# Design review: a minibinder for Streptomyces serine protease 1

Target, Streptomyces serine protease 1 (possibly a single domain): MEVVSKLNNKCLDVTDYKYVAGNPVQMWTCRQQTNQKWQFYSDSSLRAGGLCLTSAWGSGSNGSPVRLENCDGRAQQKWVLNSREDIVNPSADKCLDVVDVNRDSGARLQLWTCNGEAQQKWYAR

Starting binder, 79 residues: QLPPKLEAVSKEDLQKIIEKAKKAIKAKGKISLNEMMDIVYDSMLELFGDTDDLDRNEKITDVAMEFYEQKLKSLYEAQ

Computed backbone of the complex, before any changes:
Amino acid sequence: MEVVSKLNNKCLDVTDYKYVAGNPVQMWTCRQQTNQKWQFYSDSSLRAGGLCLTSAWGSGSNGSPVRLENCDGRAQQKWVLNSREDIVNPSADKCLDVVDVNRDSGARLQLWTCNGEAQQKWYAR
Amino acid sequence: QLPPKLEAVSKEDLQKIIEKAKKAIKAKGKISLNEMMDIVYDSMLELFGDTDDLDRNEKITDVAMEFYEQKLKSLYEAQ
């Protein structure tokens, strides 16, 4: 499935098709390409190419970069798309957020306090 | 409409895509793989036609990746 931002109608995207731990995740024009295919798993992980969407900082502080990591079950890799259209990390009680409200392809993702704004609203299709 | 297969695209049209990629590299000094694939996919979509058929568009995406692997990967890696 594609994970689409309501801020910019762009897709959650594996930067430069690099399926390696530490690789950033970004917003990019939706192209139905393999690096924009994500799946929610029963362990609450959100995965692309077998790697997990991960908030980088264990503290869960605002501004924590969101990137791919090897799936290891830790709390930073748990995400829930809820009825308010937020993608929430339950351990931090914070939202997946498009950095700087950036509407352009290449925009980075972060963990940020949920504020109800468009850069934190998503749908899966 | 052309079937979404790489062999359906003329050599002249494939060469035009290569030249677009070279032009983009020259203009920017360096482009990302996401940017390279945008050039290739948009060119293929223009050639095959955008019909809002998602299954067909996915096949066009596959053709774009195949062409990149065959003809553009070396150019991308050399920048």

Every structure here was computed, and every change in binding reflects a model's assessment of the interface, not a measurement.

The site was largely polar and spread over strands and loops. The binder's second helix lay against target D16, Y17, W28 and R31, with binder N34 hydrogen bonding to target D13, D16 and Q26. Its third helix reached target Y17, R31, Q33 and K37. All replacements were in the binder, and each design was built from the current lead and compared with it.

## 1. T61→S

Taken on its own, T61→S appeared to favor predicted binding strongly. In the third helix, threonine had hydrogen bonded to the backbone of target R31 and rested against Q33. Serine kept that bond, added hydrogen bonds to target Q33 and the Q32 backbone, and packed against Q32. Shedding a methyl group while keeping the hydroxyl probably let the helix settle closer to this loop. This design became the current lead.

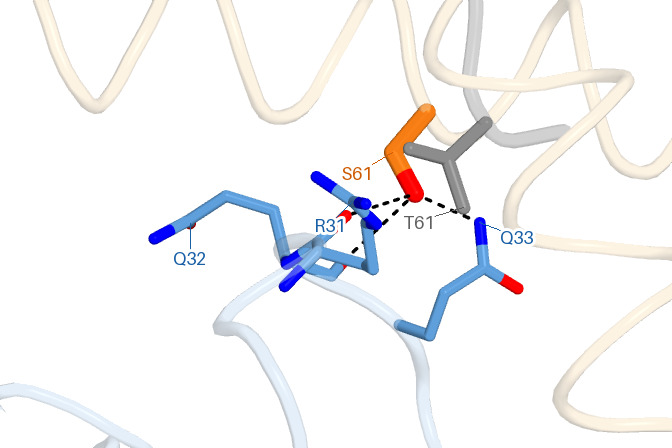
T61→S beside target R31, Q32 and Q33, with the old side chain gray, the new one orange and target residues blue. The close-ups each come from a single predicted structure, whose polar contacts are dashed; only those that persist from model to model count as bonds in the text.

## 2. N57→I

The N57→I variant was predicted to leave the binder better able to bind the target. Asparagine, one helical turn from S61, had only grazed target Q32, whereas isoleucine packed against both R31 and Q32. These polar residues have nonpolar stems, which plausibly suited a hydrophobic neighbor. Binder N34 also picked up its hydrogen bond to target Q26 again, while S61 gave up several new contacts. The replacement was carried forward.

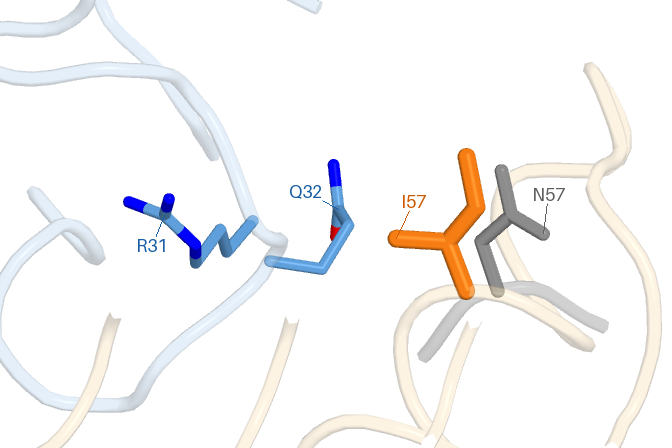
N57→I beside target R31 and Q32.

## 3. A64→T

The modelled outcome of A64→T was a loss of binding. Alanine, in the third helix, had made no lasting contact, and threonine merely brushed target Q33. Binder S61 recovered contacts with the loop, but binder L54 came off target R125 and I57 came off R31. That exchange may have been unfavorable in this background. The current lead stood.

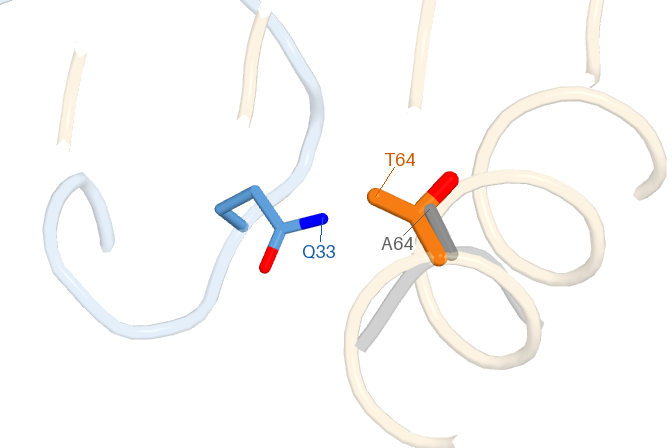
A64→T near target Q33.

## 4. E58→F

With E58→F, recognition of the target was expected to deteriorate sharply. The third-helix glutamate had formed a salt bridge with target K37 and packed against Q32, but phenylalanine scarcely reached either. Binder L54 and I57 also lost contact with target R125 and R31, respectively. The ring offered the lysine neither a countercharge nor a conventional hydrogen bond, which likely contributed. Glutamate stayed.

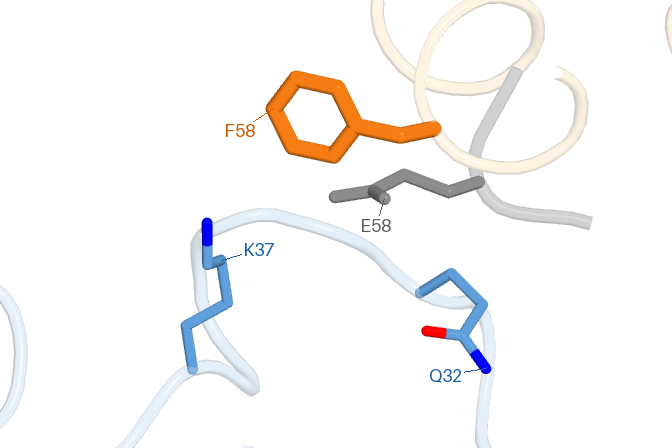
E58→F beside target Q32 and K37.

## 5. L33→F

Given L33→F, the binder was predicted to bind much worse. In the second helix, both residues packed against target D16 and Y17 and made a backbone hydrogen bond to D16, so their own contacts did not explain the drop. Next door, binder N34 lost its hydrogen bond to target Q26, suggesting that the larger ring displaced this polar anchor. Leucine was retained.

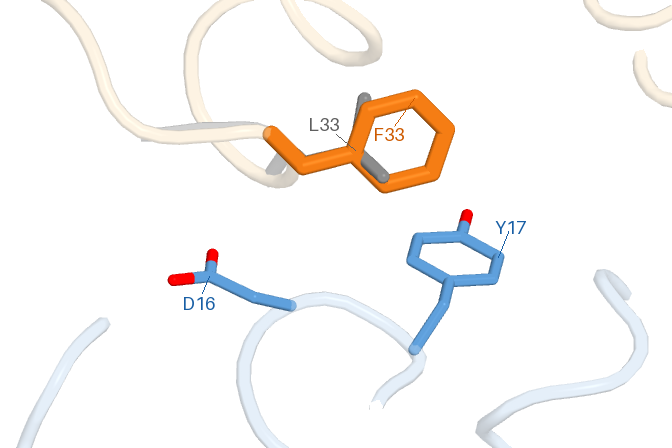
L33→F beside target D16 and Y17.

## 6. S32→Y, L33→M and E58→F

Taken together, S32→Y, L33→M and E58→F appeared to disfavor predicted binding heavily. The model could not place the binder reliably, so the new contacts were unknown. Binder S32, in a loop, had skimmed target D16, while L33 had packed on D16 and Y17 and E58 had paired with K37. E58→F had already been costly alone, but the shares of the other two could not be separated. None was kept.

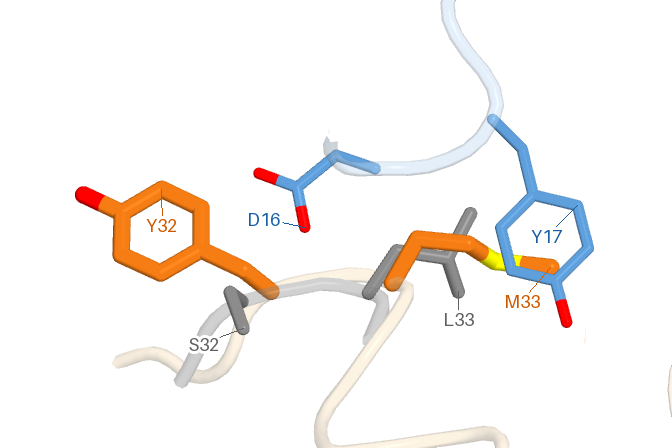
L33→M and S32→Y near target D16 and Y17.

## 7. L54→F

The L54→F variant was predicted to be far less able to bind. Leucine, in the third helix, had packed against target Q32 and R125, and phenylalanine made only glancing contact with them. Binder I57 lost its packing on target R31 and E58 its packing on Q32, although S61 gained hydrogen bonds. The ring seemingly fitted poorly among these particular neighbors. The current lead was unchanged.

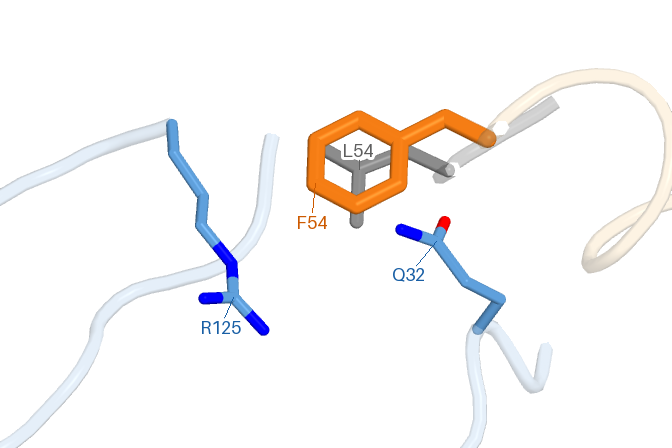
L54→F beside target Q32 and R125.

## 8. L33→I

The computed outcome of L33→I was no real change in binding. Isoleucine reproduced leucine's packing against target D16 and Y17 and its backbone hydrogen bond to D16. Set beside the phenylalanine result, this suggested that the position tolerated different branching more readily than extra bulk. The current lead kept leucine.

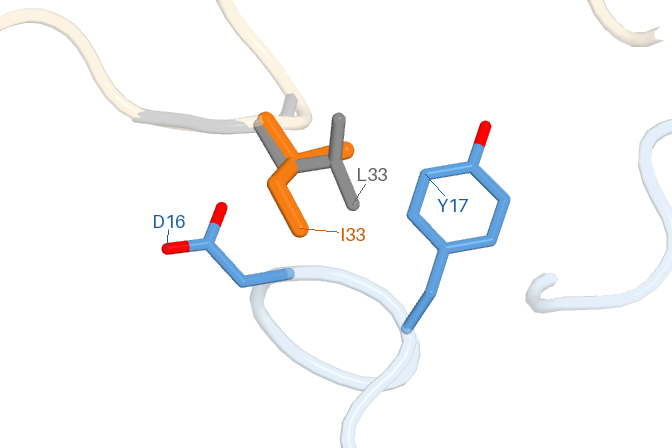
L33→I beside target D16 and Y17.

## 9. L33→Y, Y41→W and I57→H

With L33→Y, Y41→W and I57→H, recognition was expected to deteriorate severely. No dependable binding arrangement emerged. The original residues had packed against target D16 and Y17 (binder L33), R31 (Y41), and R31 and Q32 (I57). Tyrosine may have repeated phenylalanine's difficulty at position 33, but two rings flanking target R31 were introduced at the same time, so no single cause could be assigned. The set was dropped.

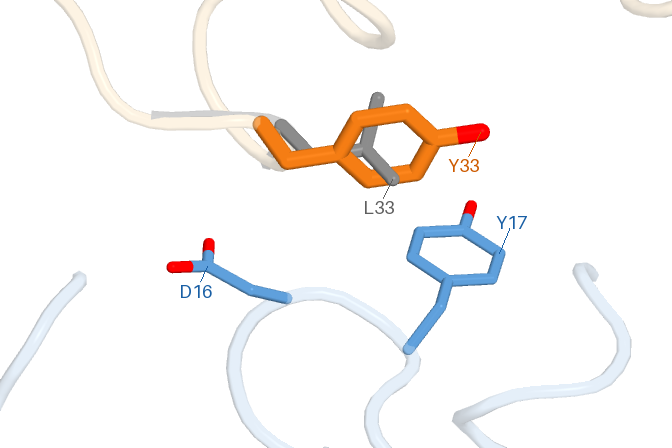
L33→Y near target D16 and Y17.

## 10. D38→L

Given D38→L, the binder would likely bind far worse, according to the model, which found no convincing placement for it. This second-helix aspartate had packed against target W28, hydrogen bonded to it and formed a salt bridge with R31. Leucine is similar in shape but can make neither polar interaction, which probably accounted for the loss. Aspartate stayed.

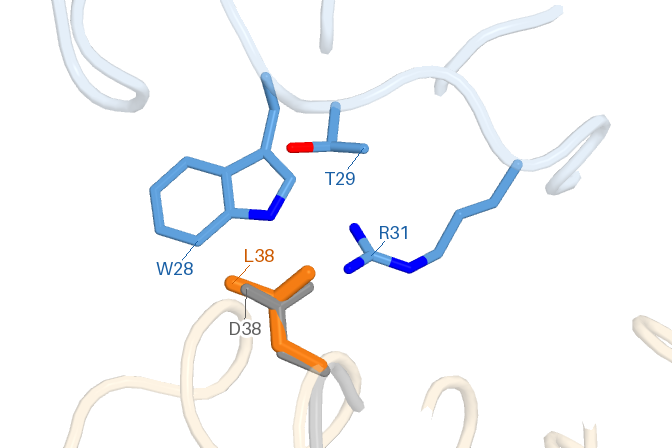
D38→L laid onto the earlier design's pose, with target W28, T29 and R31.

## 11. Y41→F, K59→A and A64→T

Taken together, Y41→F, K59→A and A64→T appeared to favor predicted binding. Phenylalanine packed against target R31 as tyrosine had, suggesting that the hydroxyl was dispensable. Binder position 59 made no lasting contact before or after, and T64 only brushed target Q33. Binder S61 regained a backbone hydrogen bond to Q33.

These small shifts did not clearly explain the gain, and no one replacement could be credited, especially as A64→T had been unfavorable alone. All three entered the current lead.

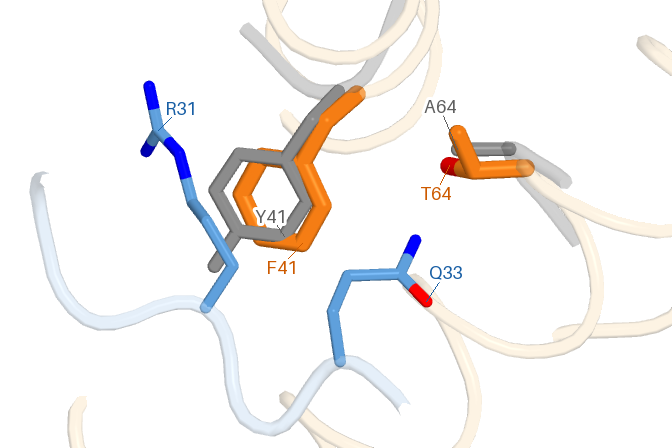
Y41→F and A64→T near target R31 and Q33.

## 12. M37→I

The M37→I variant was predicted to be less able to bind. Both side chains packed against target Y17 from the second helix, but binder S61 lost its backbone hydrogen bond to target Q33. Flexible methionine may have fitted the tyrosine ring in a way that branched isoleucine could not without shifting the helices. Methionine was retained.

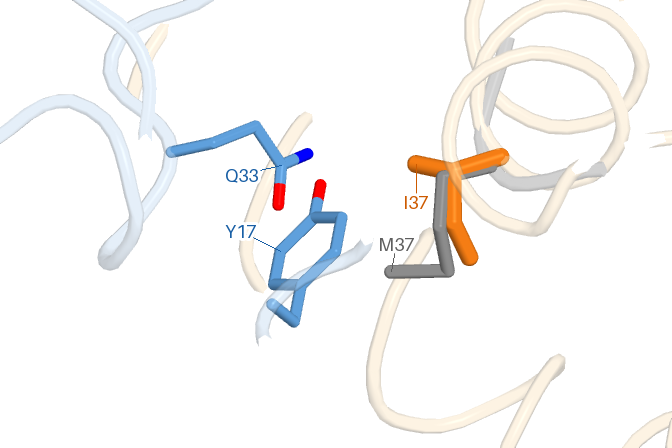
M37→I with target Y17 and Q33.

## 13. S32→I, L33→R and S61→N

The modelled outcome of S32→I, L33→R and S61→N was a large loss of binding. Locally, the contacts looked attractive. Binder I32 packed against target D16 and W28, which serine had only skimmed. R33 added a salt bridge to target D16, and N61 still hydrogen bonded to target R31 and Q33.

However, binder N34 lost a backbone hydrogen bond to target D16, and L54 left both Q32 and R125. The three larger side chains may together have tilted the binder, with new contacts coming at the expense of established ones. None was carried forward.

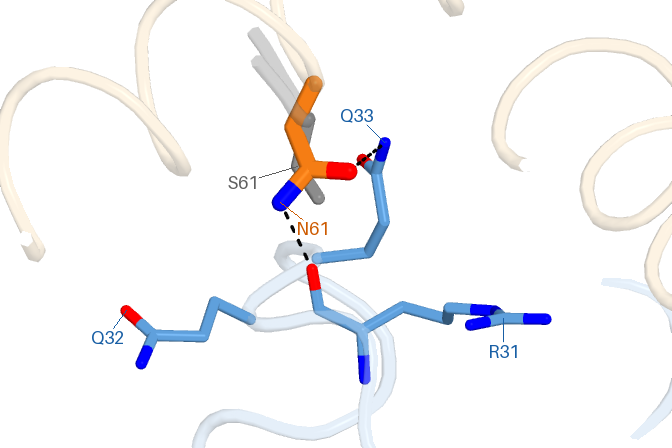
S61→N beside target R31, Q32 and Q33.

## 14. E58→S

With E58→S, recognition was expected to deteriorate. Serine still packed against target Q32, but the salt bridge to K37 disappeared and no other contacts changed. This was the cleanest indication that reaching the lysine mattered, since serine is uncharged and probably too short to do so. The current lead stood.

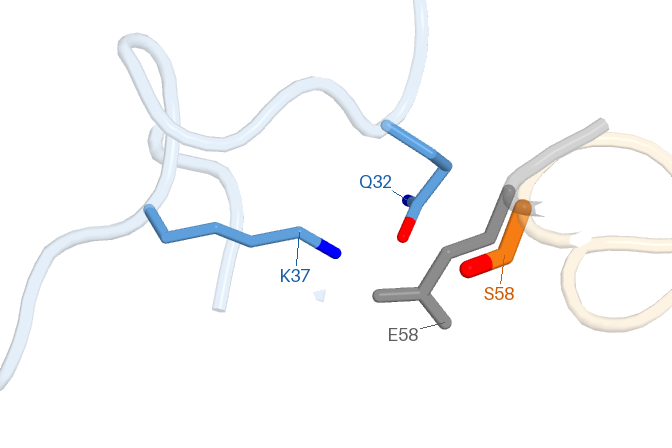
E58→S beside target Q32 and K37.

## 15. F41→M, L54→F and E58→Q

Given F41→M, L54→F and E58→Q, the binder was predicted to bind about as well as before. Methionine took over the packing against target R31. Binder F54 packed against target Q32 and made a backbone hydrogen bond to it, but did not hold R125. Glutamine exchanged the salt bridge for hydrogen bonds to target K37 and Q32.

A long, neutral polar residue therefore seemed workable at position 58, at least in this combination. L54→F had been very costly alone in an earlier lead, so its effect apparently depended on context. The current lead was kept.

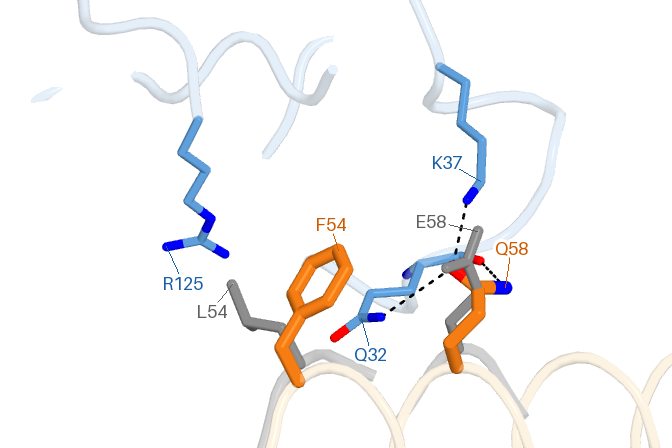
E58→Q and L54→F beside target Q32, K37 and R125.

## 16. D38→W

Taken on its own, D38→W appeared to disfavor predicted binding strongly, and the binder could not be placed with confidence. Tryptophan removed the carboxylate that had engaged target W28 and R31, and added considerable bulk. Because the much smaller leucine had fared similarly, the missing polar interactions were the likelier common cause. The replacement was not kept.

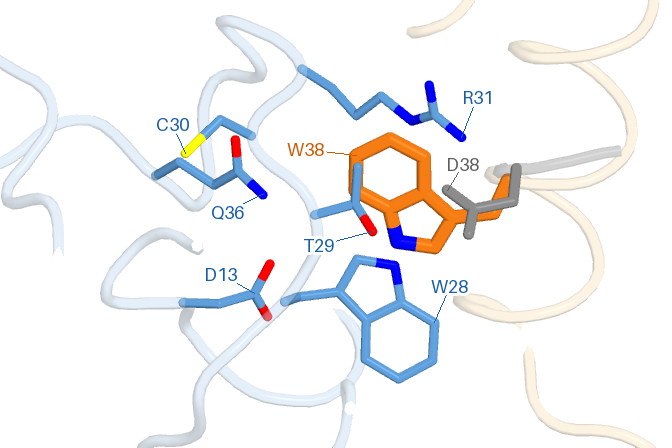
D38→W laid onto the earlier design's pose, with target D13, W28, T29, C30, R31 and Q36.

## The final design

Design 11 was the best overall, carrying T61→S, N57→I, Y41→F, K59→A and A64→T. Its interface was modelled with confidence, and its predicted binding was far better than that of the starting binder.

Final sequence: QLPPKLEAVSKEDLQKIIEKAKKAIKAKGKISLNEMMDIVFDSMLELFGDTDDLDRIEAISDVTMEFYEQKLKSLYEAQ

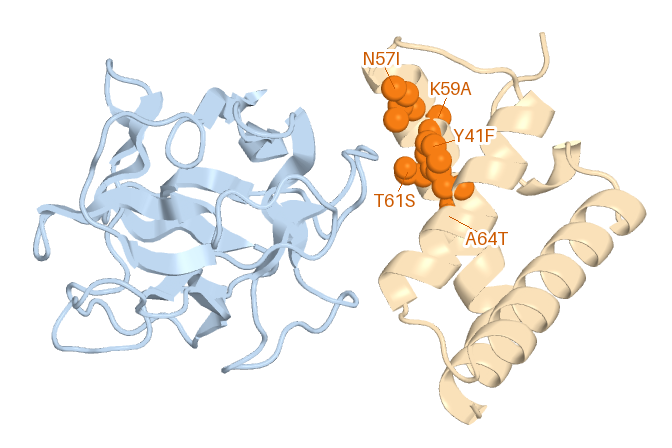
The final complex, with the target pale blue, the binder pale orange and side chains that differ from the start as orange spheres.

## What this target wants

On the binder's second helix, the predictions favored a polar core with nonpolar packing around it. D38 engaged target W28 and R31, and neither hydrophobic substitute was tolerated. Leucine or isoleucine suited position 33 against target D16 and Y17, methionine suited 37 against Y17, and phenylalanine served at 41 against R31. Binder N34, with its hydrogen bonds to target D13, D16 and Q26, was never varied. Nor were E35, D42 and M65, which met target W28, R31 and Y17, respectively.

On the third helix, the predictions favored a small hydroxyl side chain at 61, close to the target's R31–Q33 loop, and isoleucine at 57 against R31 and Q32. Position 58 called for a long polar residue that could reach target K37, with glutamate best supported. Leucine was the safer choice at 54, against target Q32 and R125.

The predictions argued against aromatic rings at binder positions 33 and 58, isoleucine at 37, and hydrophobic residues at 38. F54 and T64 each fared differently alone and in combination, so they should be judged alongside their neighbors.